# Nanobody replacements at a helical surface of an Acidobacteriota cytochrome c domain protein

The binder covers a surface formed by two helical stretches and nearby loops of a cytochrome c domain-containing protein from Acidobacteriota. Nonpolar side chains fill much of this surface, and charged residues line its edges. All structures and binding effects described here come from computation, and none has been measured.

Target sequence: MSIPRLALAVLLCGATLAAQPKKEPPPFGGDYPKYWLDVCARCHGVNGNGRDNAGSPLPDNGFDFTDSRKAGRKKDSDWVRITLEGKEKMPAFKGKLTPEQAQKMVTDIIRPFGARH

Starting binder, a 125-residue nanobody (VHH): DVQLVESGGGLVNPGGSLRLSCAASGRPVSVYQVGWFRQAPGKEREFVVAINVLGNTKDAVSLEGRFTISRDNAKNTVYLQINSLRPEDTAVYYCASVFKLSEIVFASEEDYDYWGQGTLVTVSS

In silico complex, binder last:
């Protein structure tokens, strides 16, 4: 369970004086599918299409990795850079993932979304 | 793409045990849901057991727990342990995989994209 991005937007997502952490992402334990499910999917969707199980757009859903035409126009280095440095609503993961780990996430998890027929 | 090669089939006595291997190459087996299926002579292929990306398993209820799937990520290999073998277990056994990251929902047979060529298990009668 996580507070949806809409709920965070309703809460104005400021640092609250309570300082109690929201549900923090799990530390990376080397399990790329689990990290996707626990950390990435709340915006990108379990299926990498930016949609929830009912097909509705997720908040801050970003790029649709299942669109093979759009995915094919992006280099792996573009996605590694965005993962590590962040972009707009995508948080930065440098310090949480190494560049090698970000590359493996792209190769082993993200690219296969666009390869399925 | 992932390529799958089954091995370990052969002739076994009833009541015996057998371990089949599904060696994967091309991609890490850990990012796929992997299933075992079997096809007995003159019958349709049927689901045996599957393992998902988180290590959860689902087996066919009719097989009464005699079939156990496991995964060794370091060897890029998935195994099928078959215990208490019966003559009706005689079949060609296939491993198959699909890119599916769900922790709860298992793919149906028609969703599996990559299939091995199969390994024959014969249980003497």
């Amino acid at each position: 369970m996580s507070i949806p991005r809409l709920a965070l937007a309703v809460l104005l997502c400021g640092a609250t004086l309570a300082a109690q952490p929201k549900k923090e992402p799990p530390p990376f334990g080397g399990d790329y599918p689990k990290y996707w499910l626990d950390v990435c999917a709340r915006c990108h969707g379990v299926n990498g299409n930016g949609r929830d199980n009912a097909g509705s757009p997720l908040p801050d859903n970003g790029f649709d990795f299942t669109d093979s035409r759009k995915a094919g126009r992006k280099k792996d280095s573009d996605w590694v850079r965005i993962t590590l440095e962040g972009k707009e609503k995508m948080p930065a993961f440098k310090g949480k993932l190494t560049p090698e780990q970000a590359q493996k996430m792209v190769t082993d998890i993200i690219r296969p979304f666009g390869a399925r027929h | 793409d992932v390529q799958l090669v089954e091995s370990g089939g052969g002739l076994v006595n009833p009541g015996g045990s057998l371990r089949l291997s599904c060696a994967a190459s091309g991609r890490p087996v850990s990012v796929y849901q992997v299933g075992w299926f079997r096809q007995a002579p003159g019958k349709e292929r049927e689901f045996v057991v599957a393992i998902n990306v988180l290590g959860n398993t689902k087996d066919a209820v009719s097989l009464e727990g005699r079939f156990t799937i496991s995964r060794d990520n370091a060897k890029n290999t998935v195994y099928l342990q078959i215990n208490s073998l019966r003559p009706e277990d005689t079949a060609v056994y296939y491993c198959a995989s699909v890119f599916k990251l769900s922790e709860i929902v298992f793919a149906s047979e028609e969703d599996y994209d990559y299939w091995g060529q199969g390994t024959l298990v014969t249980v003497s009668s």

Residues are numbered sequentially along each chain, without an antibody numbering scheme. Every replacement is made in the binder, and each round is compared with the reference, meaning the best design so far.

## The helical patch and its rim

Round 1 combines R27G, L54E and L101Y. Binder R27, in CDR1, hydrogen-bonds to the backbone of target T107. L54, in CDR2, rests against target K34 and L37, and L101, in CDR3, meets target W36, I109 and F113. The set is a large predicted loss for binding, and the variant cannot be placed reliably on the target. Removing the arginine, putting a charge beside a leucine and crowding a nonpolar site could each contribute.

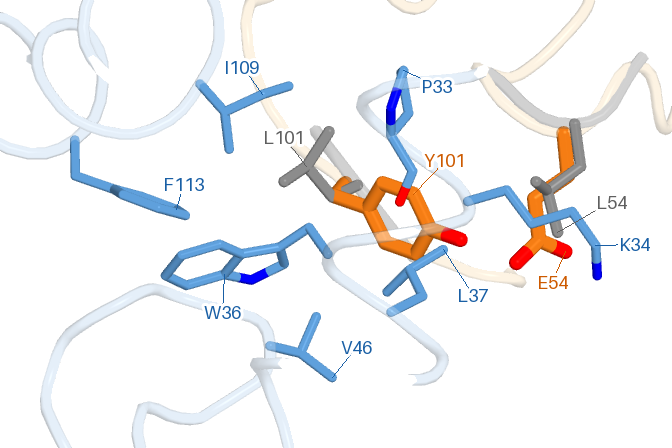
L101Y and L54E laid onto the earlier design's pose near target K34, W36, L37, I109 and F113, with old side chains gray, new ones orange and target residues blue. The close-ups each come from a single predicted structure, whose polar contacts are dashed; the description keeps to bonds found in a majority of the models.

Round 2 tests V31T, S108D and Y112F. Binder V31, in CDR1, touches target P33 and I109, while binder S108 and Y112, in CDR3, have no lasting contact. Predicted binding after these replacements is about the same, so the reference stands. T31 retains target I109 but loses P33, and the other two positions remain out of contact. Threonine is close to valine in shape, which may explain the tolerance.

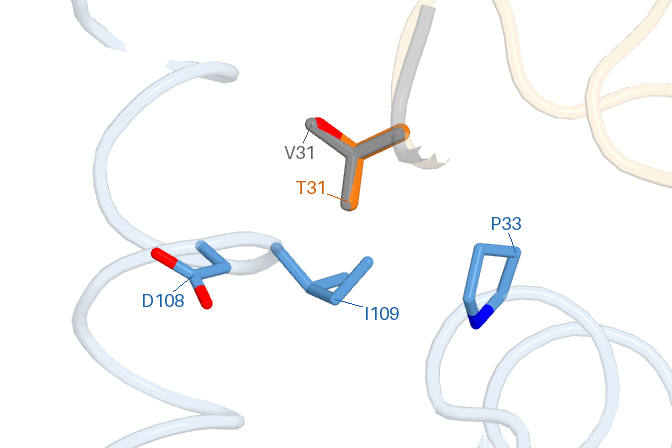
V31T beside target P33, D108 and I109.

Round 3 introduces P28A, F99Y and S102A. Binder P28, in CDR1, lies against target D108. In CDR3, F99 sits on target I109, P112 and F113, and S102 grazes target V46. Applied together, these replacements yield a much looser binder in the prediction, with no dependable bound structure. Alanine may relax a loop that proline restrains, and the tyrosine hydroxyl may lack room or a partner.

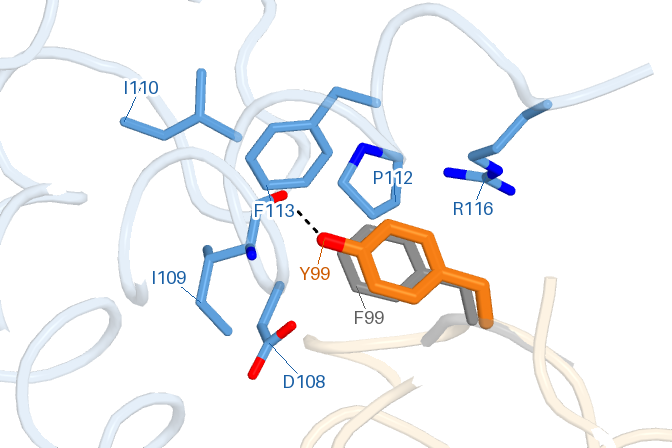
F99Y among target I109, P112, F113 and R116.

Round 4 makes V98P, L101V and E103R in CDR3. Binder V98 has no regular target partner, L101 occupies the site at target W36, I109 and F113, and E103 brushes target L37. With these made, predicted binding goes down sharply and the docking becomes uncertain. Valine may be too short for the leucine site, although the proline or the charge reversal could also disturb the loop.

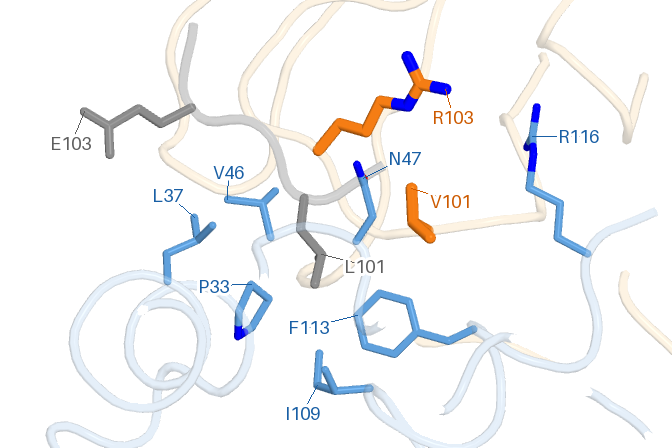
L101V and E103R laid onto the earlier design's pose near target L37, V46, I109 and F113.

Round 5 brings P28K, S102Y and D111E. Binder P28 contacts target D108, S102 lightly meets target V46, and D111, in CDR3, has no persistent contact. The combination is a large computed loss for binding, and no convincing complex emerges. Lysine might in principle pair with target D108, but any benefit may be outweighed by losing the proline or by adding a bulky ring at binder position 102.

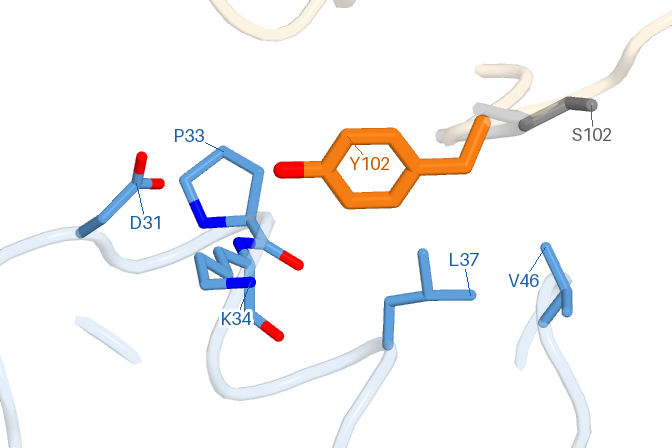
S102Y near target P33, K34, L37 and V46.

## The CDR1 and CDR3 contacts

Round 6 tests F99H alone. The binder's phenylalanine covers target I109, P112 and F113. Predicted binding after F99H is much weaker, and the variant has no well-defined placement. Histidine is smaller and more polar, so in this sequence background it may give up nonpolar contact without gaining a compensating interaction.

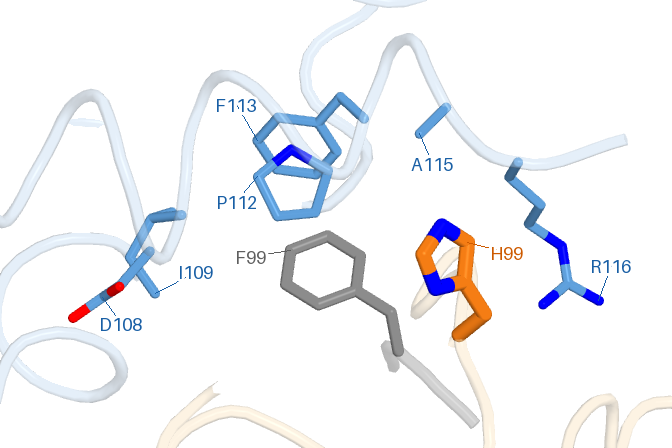
F99H laid onto the earlier design's pose beside target I109, P112 and F113.

Round 7 tests V29I, at a CDR1 position with no sustained target contact. V29I, applied to this binder, yields a tighter binder of the target in the model and becomes the reference. I29 also stays clear of the target, so its contacts do not explain the gain. The extra carbon may help support the loop from within.

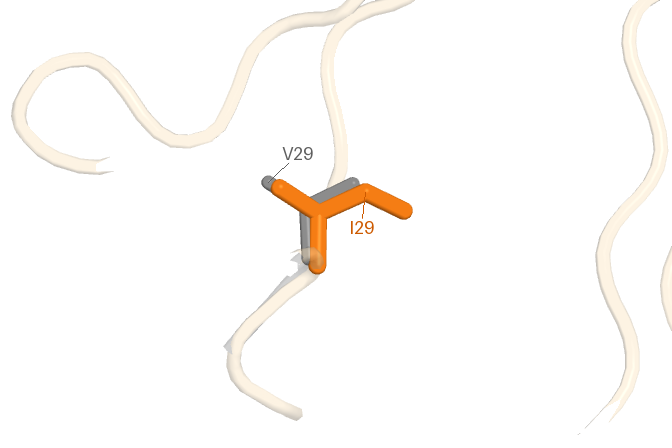
V29I, with no target residue close enough to be drawn.

Round 8 combines P28A, F99M and L101M. Binder P28 adjoins target D108, and L101 meets target W36, I109 and F113. F99 covers target I109, P112 and F113, and in this reference also has a backbone hydrogen bond to target R116. With these replacements, expected binding falls steeply and no reliable arrangement is found. Methionine is nonpolar but flexible, and may fit less well than a ring or a branched side chain. The missing proline is another possible cause.

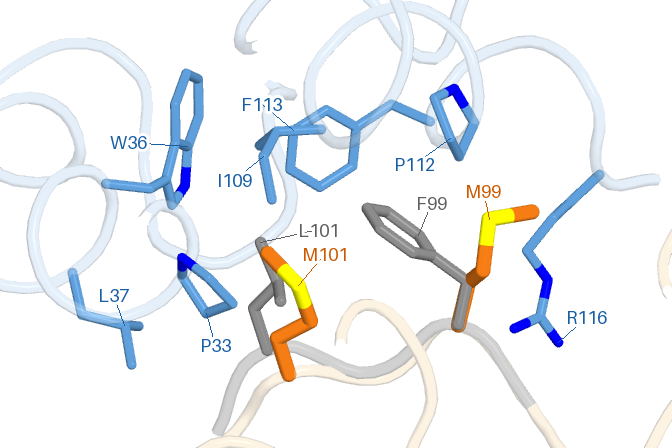
L101M and F99M laid onto the earlier design's pose near target W36, I109, P112 and F113.

Round 9 makes V31T, F99H and K100L. Binder V31 touches target P33 and I109, F99 has the contacts just described, and K100, in CDR3, has no stable partner. The set is a predicted gain for binding, and all three are carried forward with V29I.

Binder T31 now contacts target P33, D108 and I109 and hydrogen-bonds to the backbone of D108. H99 still covers target I109, P112 and F113, and hydrogen-bonds to the backbone of I109, though the bond to R116 is gone. L100 just reaches target N47. Elsewhere, binder R27 gains contact with target P112 but gives up a salt bridge to target D108, and binder E103 no longer lies close to the like-charged target D38.

Polar groups that find backbone partners while preserving nonpolar contact offer a plausible explanation. No single replacement can take the credit, however. F99H fares poorly alone in round 6, and V31T belongs to a neutral set in round 2, so the effect appears to depend on the combination or on I29.

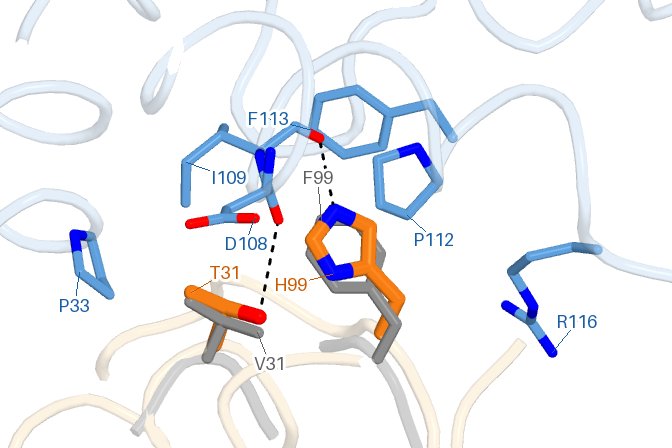
F99H and V31T beside target P33, D108, I109, P112 and F113.

Round 10 tests H99K. Binder H99 lies on target I109, P112 and F113 and bonds to the I109 backbone. Modelled binding after H99K is far weaker, without a trustworthy bound structure. Lysine can donate hydrogen bonds, but it lacks a flat ring and probably brings an unpaired charge onto a nonpolar surface.

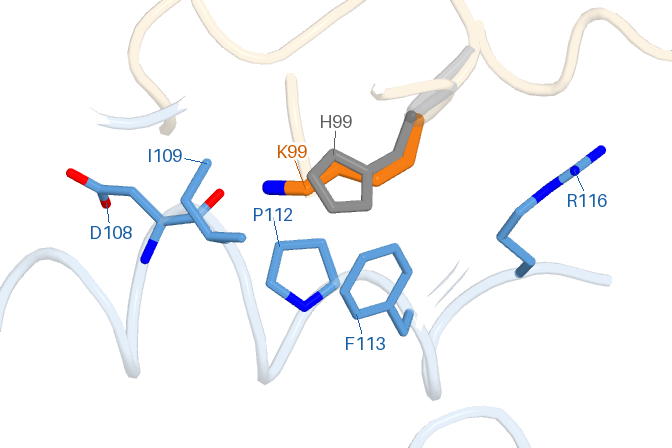
H99K laid onto the earlier design's pose near target I109, P112 and F113.

Round 11 introduces T31R, S102F and D113S. Binder T31 fits against target P33, D108 and I109, bonding to the D108 backbone. S102 skims target V46, and D113, in CDR3, forms a salt bridge with target R116. Together these yield a much looser predicted binder whose position is unresolved. Larger side chains at binder positions 31 and 102 may not fit, and serine cannot preserve the charge pair.

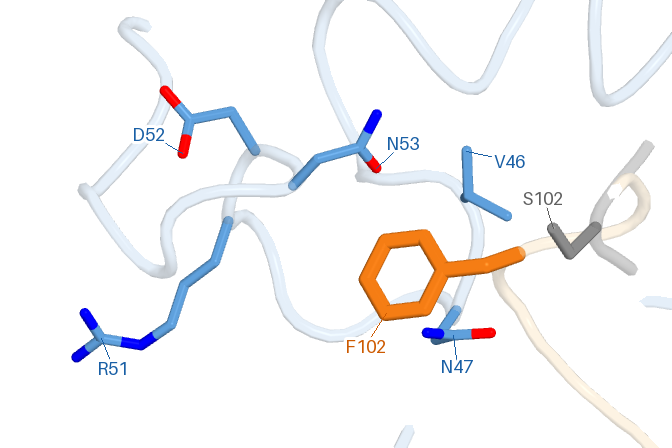
S102F laid onto the earlier design's pose near target V46, N47 and R51.

## The CDR2 contact and neighboring loops

Round 12 combines L54T, L101K and D111E. Binder L54 lies against target K34 and L37, L101 meets target W36, I109 and F113, and D111 now has a backbone hydrogen bond to target R116. With these made, predicted binding goes down. T54 only grazes target L37, K101 is left with faint contacts to target L37, V46 and N47, and E111 loses its bond. Binder L100 picks up target P33, W36 and I109. This suggests that the lysine avoids the nonpolar site and that its neighbor only partly compensates.

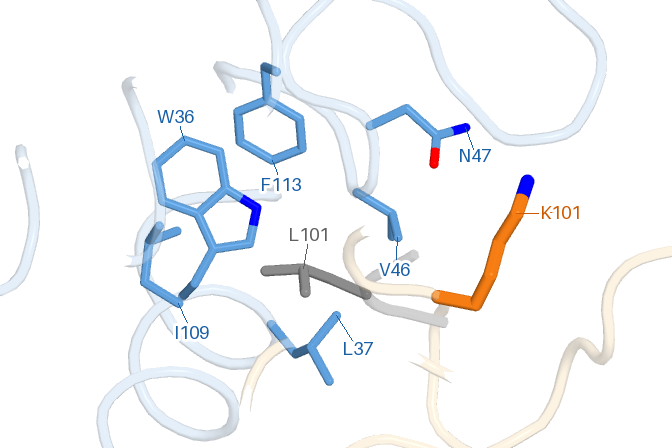
L101K near target W36, L37, V46, N47, I109 and F113.

Round 13 tests Q33A, at a binder CDR1 position with no consistent target contact. Q33A is predicted to be roughly binding-neutral and is not kept. The alanine makes no contact either. Binder L101 gains a backbone hydrogen bond to target N47 while binder D111 loses its bond to target R116, changes that may offset each other.

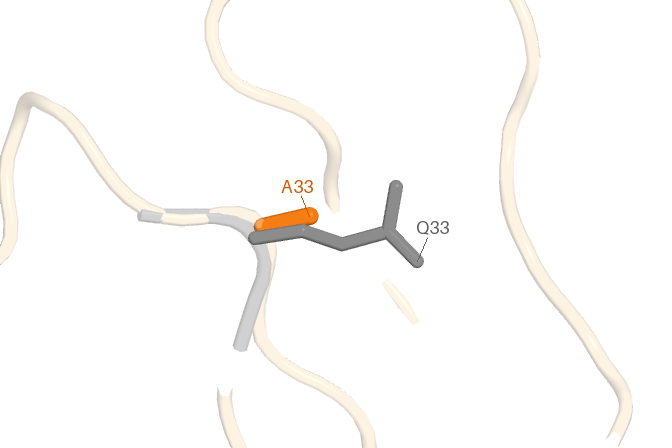
Q33A, with no target residue near enough to be drawn.

Round 14 makes H99Y, S102Q and E103V. Binder H99 covers target I109, P112 and F113 and bonds to the I109 backbone. S102 is marginally in contact with target V46, as E103 is with target S2 and L37. Computed binding after these replacements is much weaker, and no clear docking results. Tyrosine probably cannot reproduce the histidine's bonding geometry, but its effect is not separated from the other two.

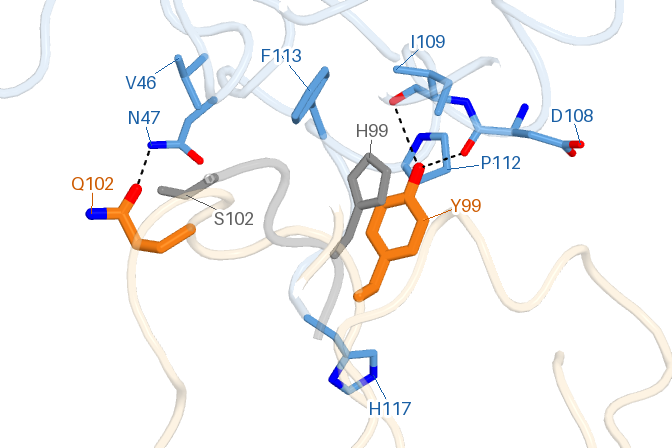
H99Y and S102Q near target V46, N47, I109, P112 and F113.

Round 15 tests L54P, replacing the binder leucine that rests on target K34 and L37. L54P yields a far looser binder of the target in the prediction. P54 has no lasting target contact. Binder D113 gains close contact with target R116 and binder Y114 bonds to the backbone of target A115, but these do not make up the loss. Proline likely lacks the necessary reach and may also distort CDR2.

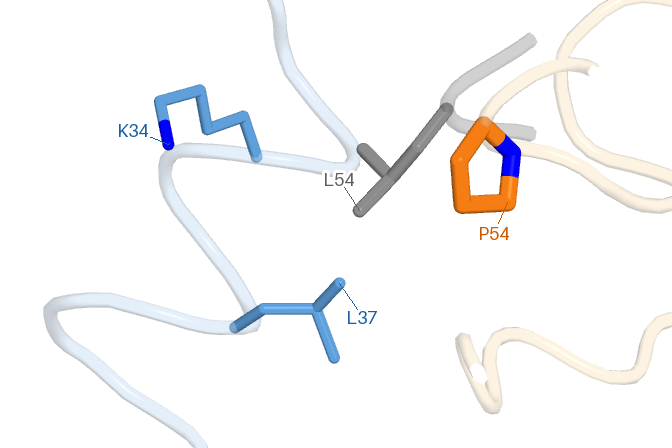
L54P beside target K34 and L37.

Round 16 tests L54Y at the same contact with target K34 and L37. If this replacement is made, predicted binding goes down markedly. Y54 keeps target L37 but loses K34, while binder E103 settles against target L37. Bulk alone thus seems insufficient. Leucine's branched shape may be what lets it meet both target L37 and the hydrocarbon stem of K34.

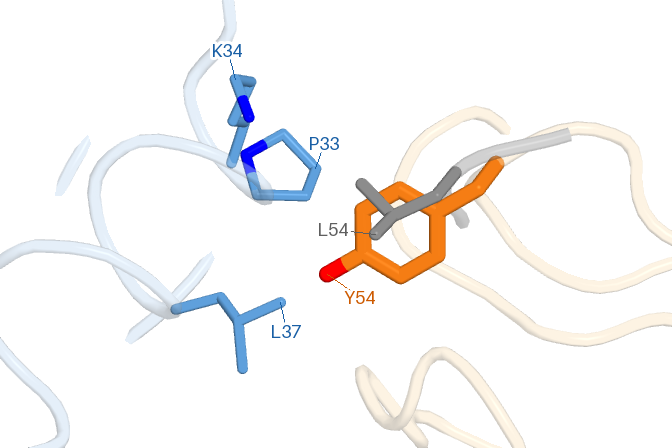
L54Y beside target P33, K34 and L37.

## Contacts along the C-terminal helix

Round 17 combines R27M, T31I and Y32W in CDR1. Binder R27 bonds to the backbone of target T107 and touches P112. T31 contacts target P33, D108 and I109 and bonds to the D108 backbone, and Y32 brushes target P112. The set is a large modelled loss for binding and leaves the complex poorly defined. Methionine and isoleucine cannot supply the side-chain hydrogen bonds of the residues they replace, and tryptophan may crowd the loop.

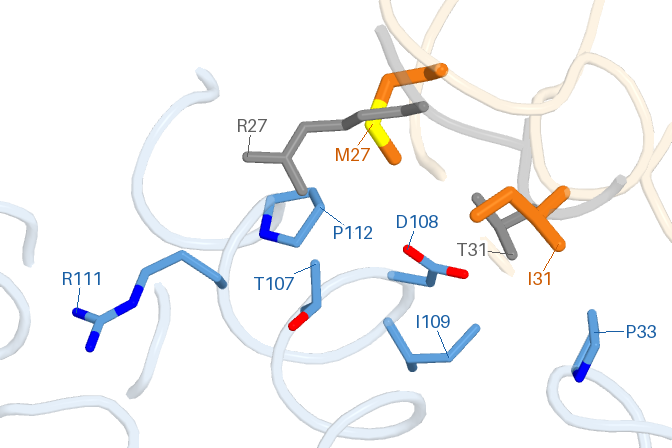
T31I and R27M near target P33, T107, D108, I109 and P112.

Round 18 introduces T31Y, H99V and S102M. Binder T31 and H99 bond to the backbones of target D108 and I109, respectively, and rest on the surrounding side chains, while S102 grazes target V46. Predicted binding after these replacements is far weaker, with no credible placement. Tyrosine may be too large for the threonine site, and valine offers neither a ring nor a polar side chain, though the individual effects remain unknown.

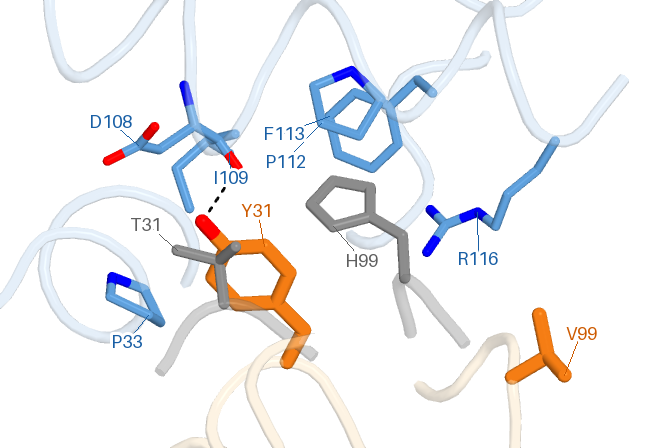
T31Y and H99V near target P33, D108, I109, P112 and F113.

## The assembled interface

The best design overall is that of round 9, carrying V29I, V31T, F99H and K100L. Its predicted binding is far stronger than that of the starting nanobody, and its interface is modelled with moderate confidence.

Final sequence: DVQLVESGGGLVNPGGSLRLSCAASGRPISTYQVGWFRQAPGKEREFVVAINVLGNTKDAVSLEGRFTISRDNAKNTVYLQINSLRPEDTAVYYCASVHLLSEIVFASEEDYDYWGQGTLVTVSS

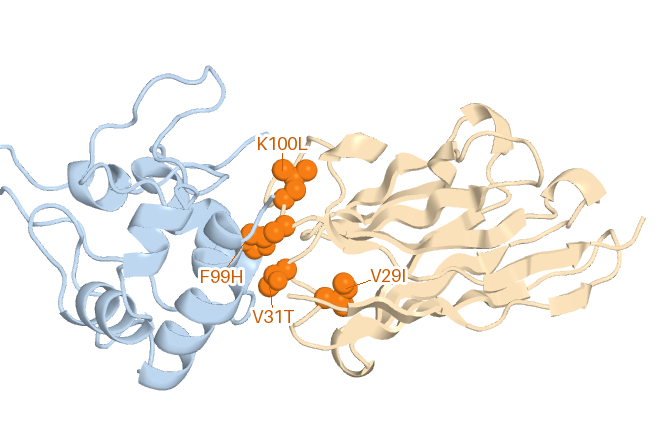
The whole final complex, with the target pale blue, the binder pale orange and the side chains that differ from the start shown as orange spheres.

## What this surface favors

The predictions favor leucine at binder position 54, against target K34 and L37, and at position 101, against target W36, I109 and F113. The evidence is more direct for position 54, since position 101 is never varied alone. Binder V53 on target P33 and binder P28 on target D108 complete this packing.

Along the target's C-terminal helix, the predictions favor side chains that combine close contact with hydrogen bonds to the backbone. These are binder R27 at target T107, the compact T31 at target D108, and the H99 ring at target I109. Histidine is favored only in the company of I29, T31 and L100, and phenylalanine is preferred in the starting background. Isoleucine at binder position 29 helps without touching the target. At the rim, binder D113 supplies a negative charge for target R116, which also bonds with binder D111.

The predictions disfavor lysine at binder position 99 and proline or tyrosine at 54. Other things to avoid, on the weaker evidence of combined replacements, are charge at the leucine sites, large side chains at binder positions 31 and 102, and removal of binder R27 or P28.